Designing a minibinder against an archaeal methylase

The target is an archaeal methylase involved in ubiquinone/menaquinone biosynthesis.

Target sequence: MADEPVPVGASNERVRATYDRVAGVYERLLGPVEAPSQRRAVALLAAEADLGLAGARVVEVGCGPGGRLADLRRRVGQDGTVVGLDAAPAMADRAQGRGGTAVLGDARRLPLAAGSVDAVCALDVLELFSASDLRRVLREVTRVLRPGGLLCVAAMTTADVPDSRFLRAYERLYRGVPGAGRVGCRPVDVGGALAETGFAVVRRERAVRAGVWPVACVVARPR

Starting binder: MSKEGARMLYIFFRVLLARLLKLVEEFQKFFKVSAEEEKKANELKEKIKKLYNQAAAETITPDEVRTKFHDYVAEFAIIELDNKERN

In silico complex, binder last:
Amino acid sequence: MADEPVPVGASNERVRATYDRVAGVYERLLGPVEAPSQRRAVALLAAEADLGLAGARVVEVGCGPGGRLADLRRRVGQDGTVVGLDAAPAMADRAQGRGGTAVLGDARRLPLAAGSVDAVCALDVLELFSASDLRRVLREVTRVLRPGGLLCVAAMTTADVPDSRFLRAYERLYRGVPGAGRVGCRPVDVGGALAETGFAVVRRERAVRAGVWPVACVVARPR
Amino acid sequence: MSKEGARMLYIFFRVLLARLLKLVEEFQKFFKVSAEEEKKANELKEKIKKLYNQAAAETITPDEVRTKFHDYVAEFAIIELDNKERN
């Protein structure tokens, strides 16, 4: 009687390779659309951080294919540390292959000790979470940040969008896209979520994505 | 969906379609492609251009634009994968 599992065939390997390639095409399509506001958010973080982040321990939650890890790596220098976390194995693999250090992880339960990092970046990732899960993510960020540590956010925002029904329709159009969190399918009341979870906003700037979509770039500190 | 919301989605997808077209063109310029891959890439570019124009003219729904856009992304990914495996 044979107890061995059915081996993974060539068609299964090709399905996996196809999925990874699709994710790579989306990264190349969306990266330039997302990059300006993400770069701006990181610049605001560096302006508020000691020594422009030199020597800092930085974590990017929801790093995707790692498009900002190189910028963060450059800013922290060889005495600093940058780690990317993403829940999707294909994204973590792509981030690692692009010269970034990346691990598989869930932002709702960070695999990091309390007080272990100087800054956390959440760039186009907070939109993935329900209100209750978003609170859990922000509490985990507070836990892992050292006293006086900083949170950097880039997120599509509700503050300047004229019609919530449009936003819900927009979200439905993006459901099922690999890497959907990279674009931000669901705008977030960033200011409200931060206030509710005990963050004080230190810097705030508005950006526009693809000519039409408001993005909040925010640096905040746990109270 | 509101008229304003649909318009914003048409604009957004036109930006993405233009970028996808550029990626296909760069693929054909940078990589050594077979005759079959060249034919598939040319057919895909024509479909991308047609969809772009349909979105600009608003002659199809935003949902149709979305669905076809994702199909064309997958189609390009397969062309790239086949090229990589052949080389």

Every structure and outcome here is computed, and none is measured.

1. Q: Hypothetically, would G5I make this binder worse or better at binding? A: Neither, by prediction. In binder helix 1, glycine grazes target F166, while isoleucine rests against it without apparent benefit. The starting design remains the parent sequence, the best so far, on which each trial builds.

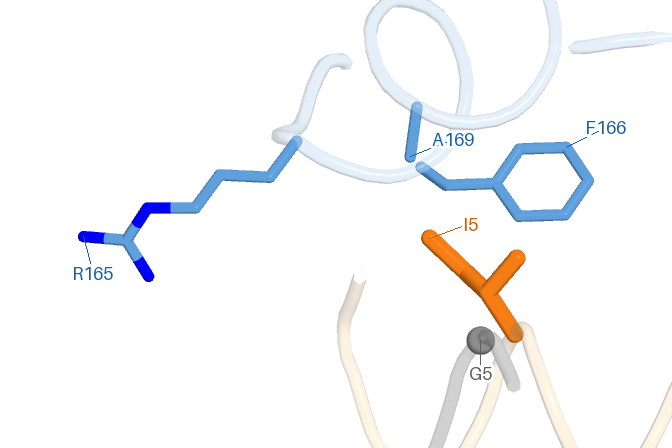
G5I beside target R165, F166 and A169, with the old residue gray, the new one orange and target residues blue. These views use one predicted model apiece and draw its polar contacts as dashes; the description keeps to bonds found in a majority of the models.

2. Q: Are S2N, A77W and L81W together deleterious to binding? A: Yes, they are predicted to be severely so. In the parent sequence, loop residue S2 brushes target D163, while helix 3 sets A77 against target R21 and V22, and L81 against target R14, A17 and T18. The variant cannot be placed reliably, perhaps because the tryptophans are too bulky.

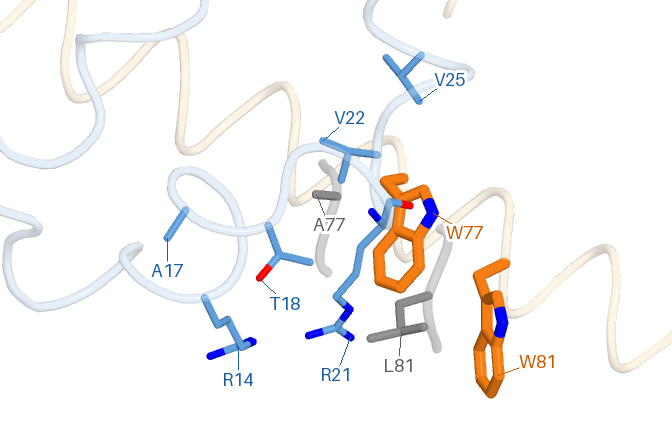
A77W and L81W with target R14, A17, T18, R21 and V22.

3. Q: What is the expected outcome of A18K, E58G and D63T relative to the parent sequence? A: Likely comparable. Binder positions 18 (helix 1) and 58 (a loop) make no lasting target contact before or after, and position 63 (helix 3) loses only a faint touch on target L173.

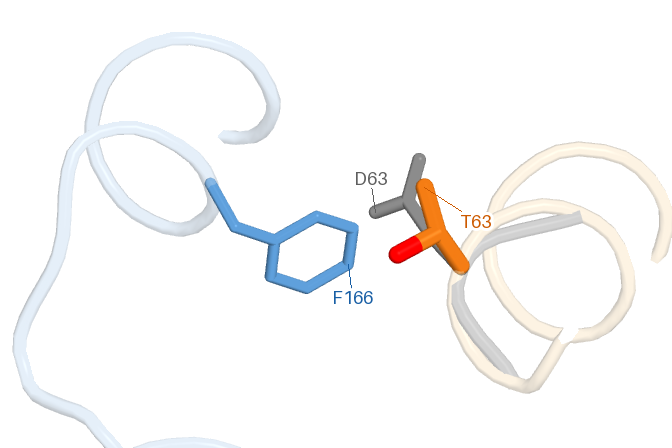
D63T and target F166, with the old binder overlaid on the new pose.

4. Q: Briefly, what effect should R19K and L20F have on binding? A: Essentially none is expected. In helix 1, R19 hydrogen-bonds to the backbone of target R28 and L29 and lies against P32, whereas lysine meets target V33. Either side chain at position 20 contacts target L29. The hydrogen bonds appear dispensable here, but neither substitution is kept.

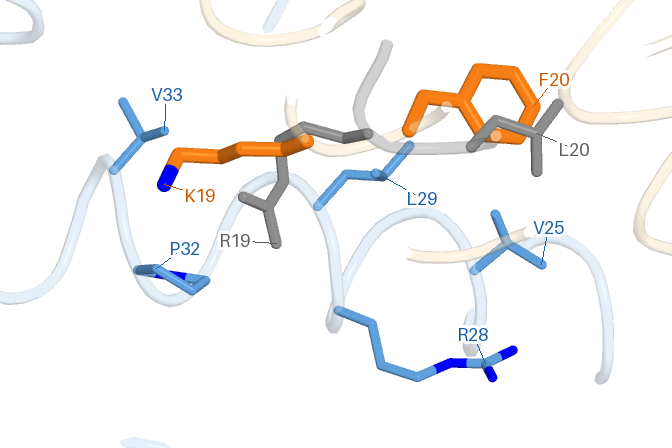
R19K and L20F with target R28, L29, P32 and V33.

5. Q: Is M8D with Q54E worth making? A: Probably, yes; a gain in binding is predicted. In helix 1, M8 sits against target F166, V212 and W213. Aspartate gives up W213 but forms a salt bridge with target R165, which binder E4 now also touches. Position 54, in helix 2, has no steady contact, so the charge pair is the likelier cause, though it is not tested alone. Both substitutions carry forward.

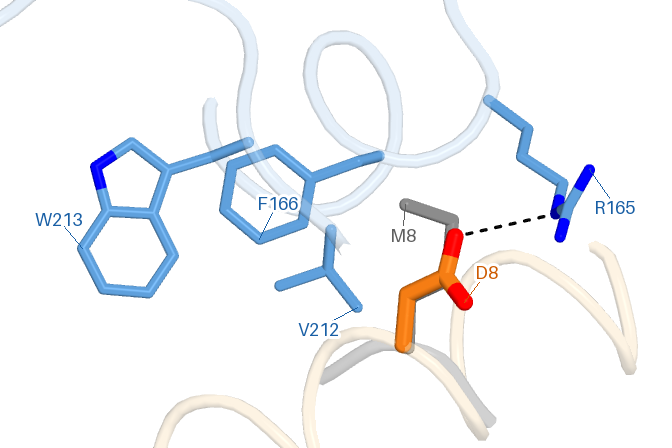
M8D with target R165, F166, V212 and W213.

6. Q: Should E80A be considered a downgrade from the parent sequence? A: Yes, a large one is predicted. E80, in helix 3, forms salt bridges with target R21 and R28, while uncharged alanine scarcely reaches R21. Binder E26 picks up a bridge to target R28, apparently too little to compensate.

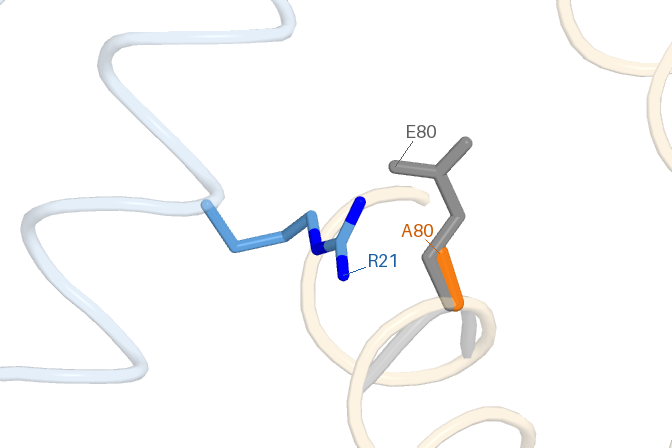
E80A and target R21, with the old binder overlaid on the new pose.

7. Q: Would K84A make binding worse or better? A: Better, by prediction. K84, in helix 3, holds a positive charge close to target R21. Alanine only grazes that arginine, so the gain probably comes from relieving repulsion. K84A joins the parent sequence.

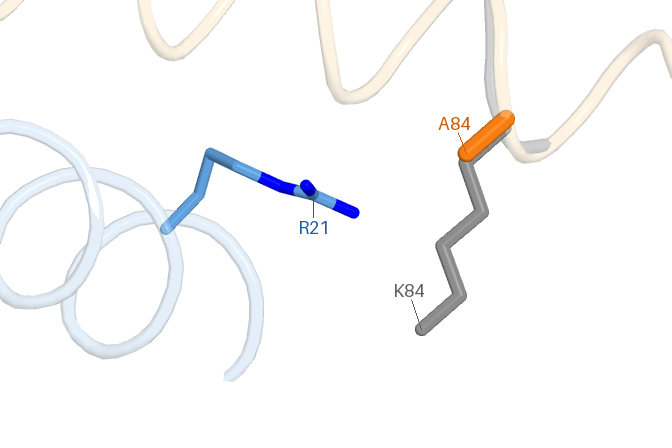
K84A beside target R21.

8. Q: Is D8I with R19V deleterious to binding? A: Yes, a severe loss is predicted, and no reliable pose emerges. Isoleucine cannot form the salt bridge to target R165, and valine's side chain cannot hydrogen-bond to the backbone of target R28 and L29. Either helix 1 substitution could contribute, although trial 4 tolerates losing those hydrogen bonds.

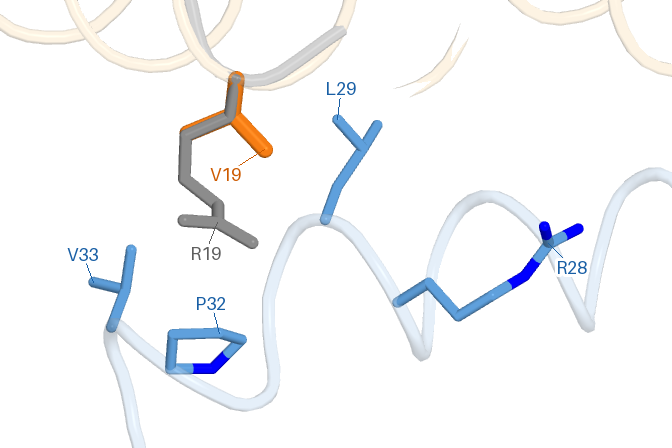
R19V overlaid on the earlier pose, with target R28, L29, P32 and V33.

9. Q: How are F12R, R19Q and V73K expected to compare with the parent sequence? A: Binding is likely greatly impaired. F12 (helix 1) nestles among target F166, Y170, V183 and W213, and V73 (helix 3) meets target V25 and Y26. The variant has no dependable placement. Burying charges in these hydrophobic patches is plausibly costly, and the shorter Q19 may miss the target backbone.

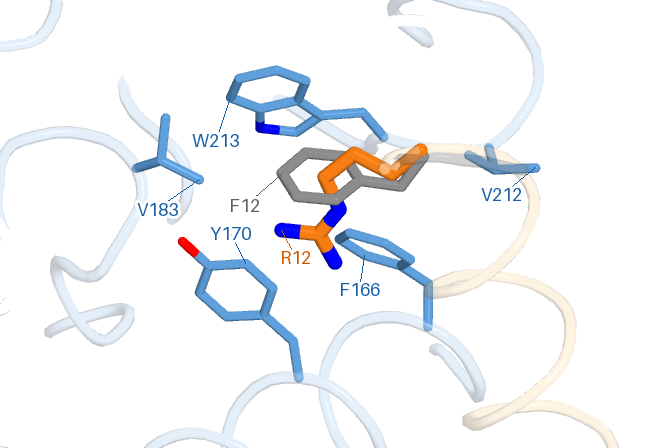
F12R overlaid on the earlier pose, with target F166, Y170, V183 and W213.

10. Q: In short, what should F31G, A35P and E85D do? A: They are expected to enhance binding. Binder positions 31 (a loop) and 35 (helix 2) have no steady target contacts, and position 85 (helix 3) keeps its salt bridge with target R14. The contacts do not explain the gain. All three carry forward.

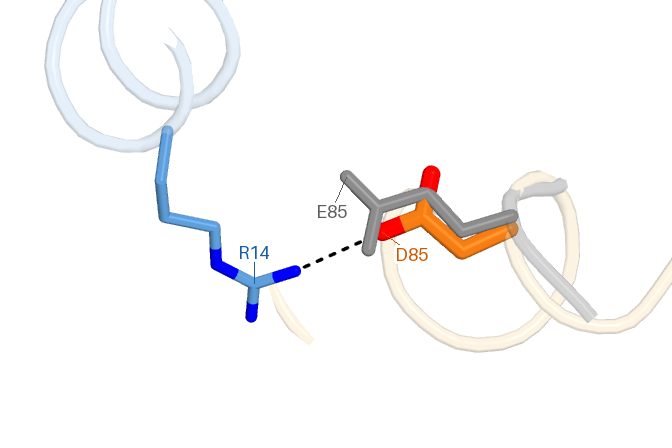
E85D beside target R14.

11. Q: Is V73S worth trying? A: Probably not; binding is predicted to fall sharply. In helix 3, valine covers target V25 and Y26, while the smaller, polar serine retains only Y26. Binder M1 and D8 also lose contacts. Position 73 seems to need a nonpolar side chain.

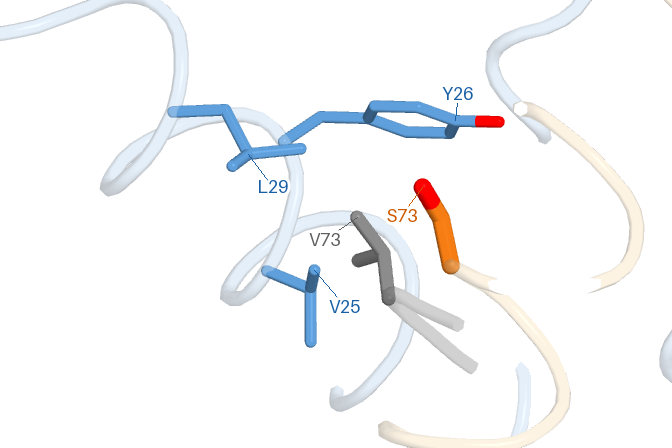
V73S with target V25, Y26 and L29.

12. Q: Do L9K, I11V and E80D amount to a downgrade? A: Yes, a major one by prediction. In helix 1, L9 lies against target F166, A169, Y170 and L173, whereas lysine merely brushes target W213. Valine at 11 nearly loses target V212. In helix 3, the shorter D80 bridges to target R21 but no longer R28. Any of these losses could matter.

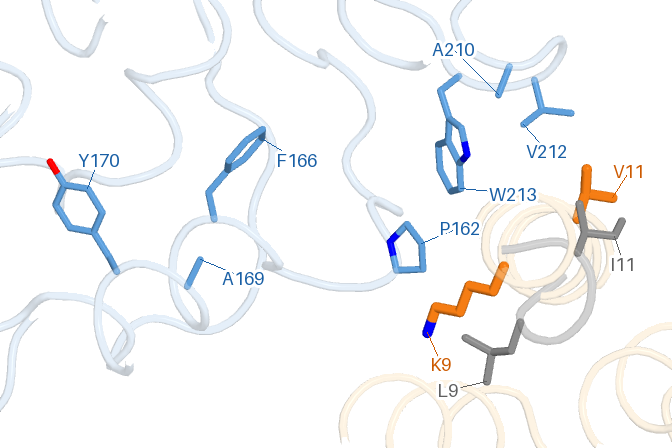
L9K and I11V with target F166, A169, Y170, V212 and W213.

13. Q: Would L20F with F76L make binding worse or better? A: Much worse, as modelled. Position 20 (helix 1) still meets target L29, and position 76 (helix 3) target V25, so local contacts explain little, though binder M1 and D8 lose contacts elsewhere. Trial 4 tolerates L20F in another background, which casts suspicion on F76L without isolating it.

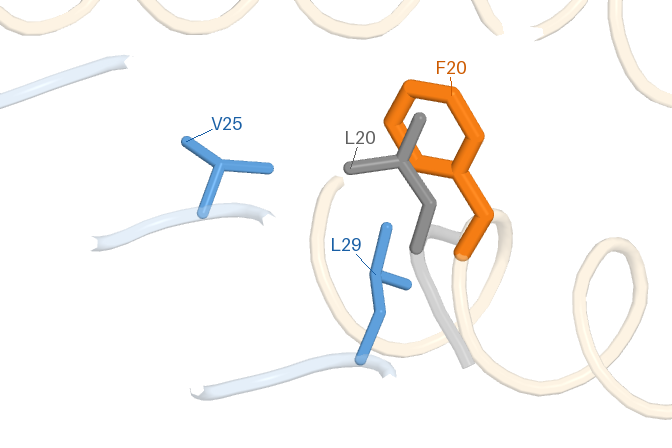
L20F with target V25 and L29.

14. Q: Is E80V deleterious to binding? A: Yes, it is predicted to be highly so. Valine cannot make this helix 3 position's salt bridges with target R21 and R28, and no trustworthy pose results. Together with E80A, this suggests that the negative charge matters.

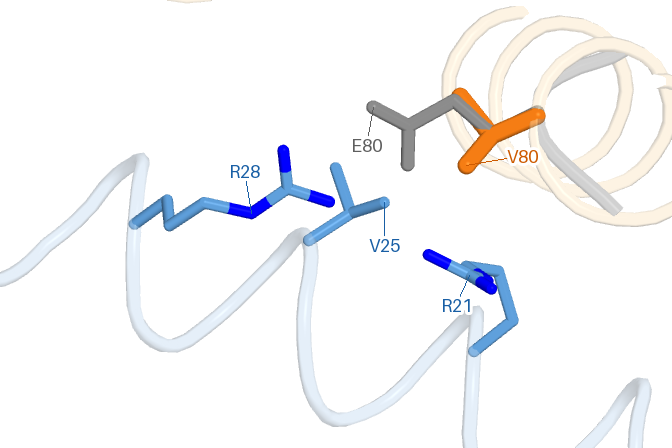
E80V overlaid on the earlier pose, with target R21, V25 and R28.

15. Q: What outcome is expected for R19K, R66H and A74T against the parent sequence? A: Likely much impaired binding. In helix 3, R66 hydrogen-bonds to the backbone of target L173 and lies along L173, Y174 and V177. Histidine instead meets target A180 and V183, and binder H70 loses its hydrogen bond to target Y174. T74 engages target V22 more than alanine does, and K19 again moves to target V33. Since trial 4 tolerates R19K, the other two are likelier causes.

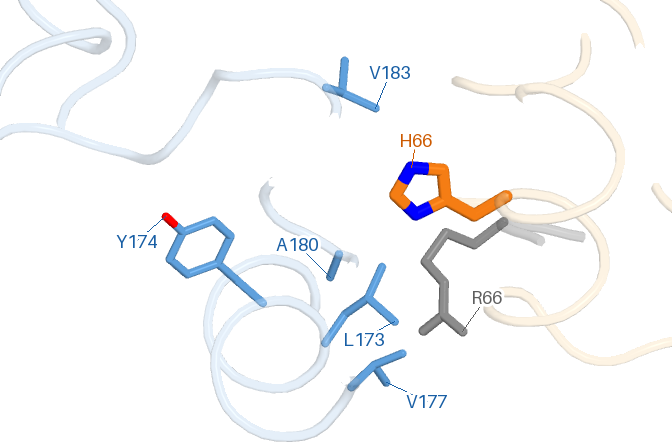
R66H with target L173, Y174, V177, A180 and V183.

16. Q: In brief, what effect should L9F and D63W have? A: They are expected to diminish binding greatly. In helix 1, F9 keeps target F166 but loses A169, Y170 and L173. Position 63 trades a glancing contact with target L173 for one with A169. The binder shifts, possibly to accommodate the added bulk.

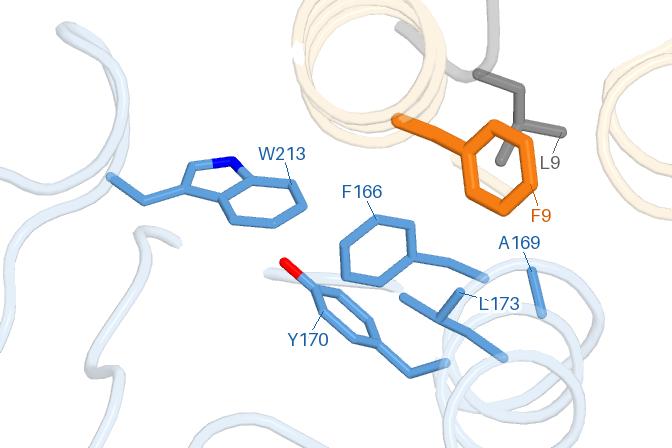
L9F with target F166, A169, Y170 and L173.

17. Q: Are E4D, D8K and I78T worthwhile? A: Probably not; a steep drop in binding is predicted. Both helix 1 positions let go of target R165, and K8 leaves target F166 and V212 for W213. Position 78, in helix 3, still only skims target R14 and T18. Charge reversal beside R165 is a plausible cause, though not isolated.

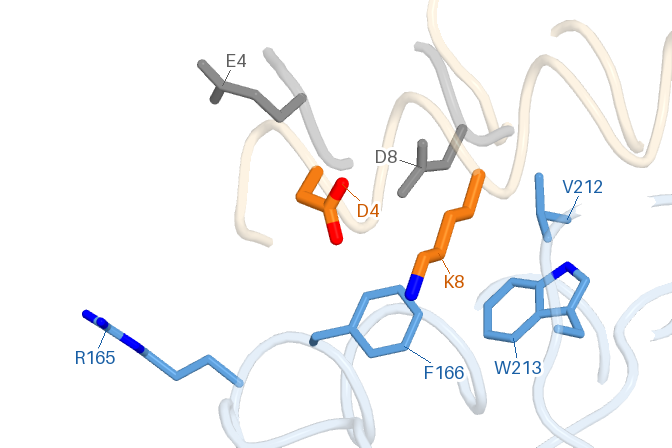
D8K and E4D with target R165, F166, V212 and W213.

The best design comes from trial 10. It carries M8D, F31G, A35P, Q54E, K84A and E85D, has a confidently modelled interface, and is predicted to bind far better than the start.

Final binder: MSKEGARDLYIFFRVLLARLLKLVEEFQKFGKVSPEEEKKANELKEKIKKLYNEAAAETITPDEVRTKFHDYVAEFAIIELDNADRN

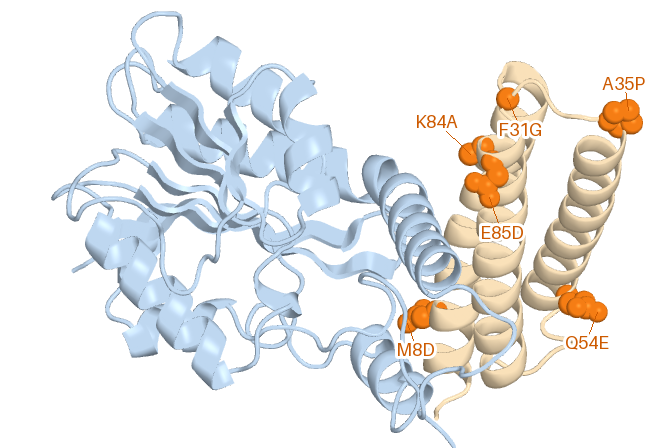
The final complex, with the target pale blue, the binder pale orange and substituted side chains as orange spheres.

Against this target, the predictions favor hydrophobic contacts from binder helices 1 and 3, flanked by acidic residues facing target arginines. Single substitutions give the clearest lessons: keep glutamate at 80 for target R21 and R28, keep nonpolar valine at 73 for target V25 and Y26, and prefer alanine to lysine at 84.

Less directly, combined substitutions support aspartate at 8 for target R165, leucine at 9 and phenylalanine at 12 for the patch around target F166 and Y170, arginine at 66 for the target L173 backbone, and phenylalanine at 76 for target V25. The final model also pairs binder D82 and D85 with target R14, and binder H70 with target Y26 and Y174. The predictions disfavor positive charge beside target arginines, polar or charged residues in the hydrophobic patches and, tentatively, large aromatics at binder positions 9, 63, 77 and 81.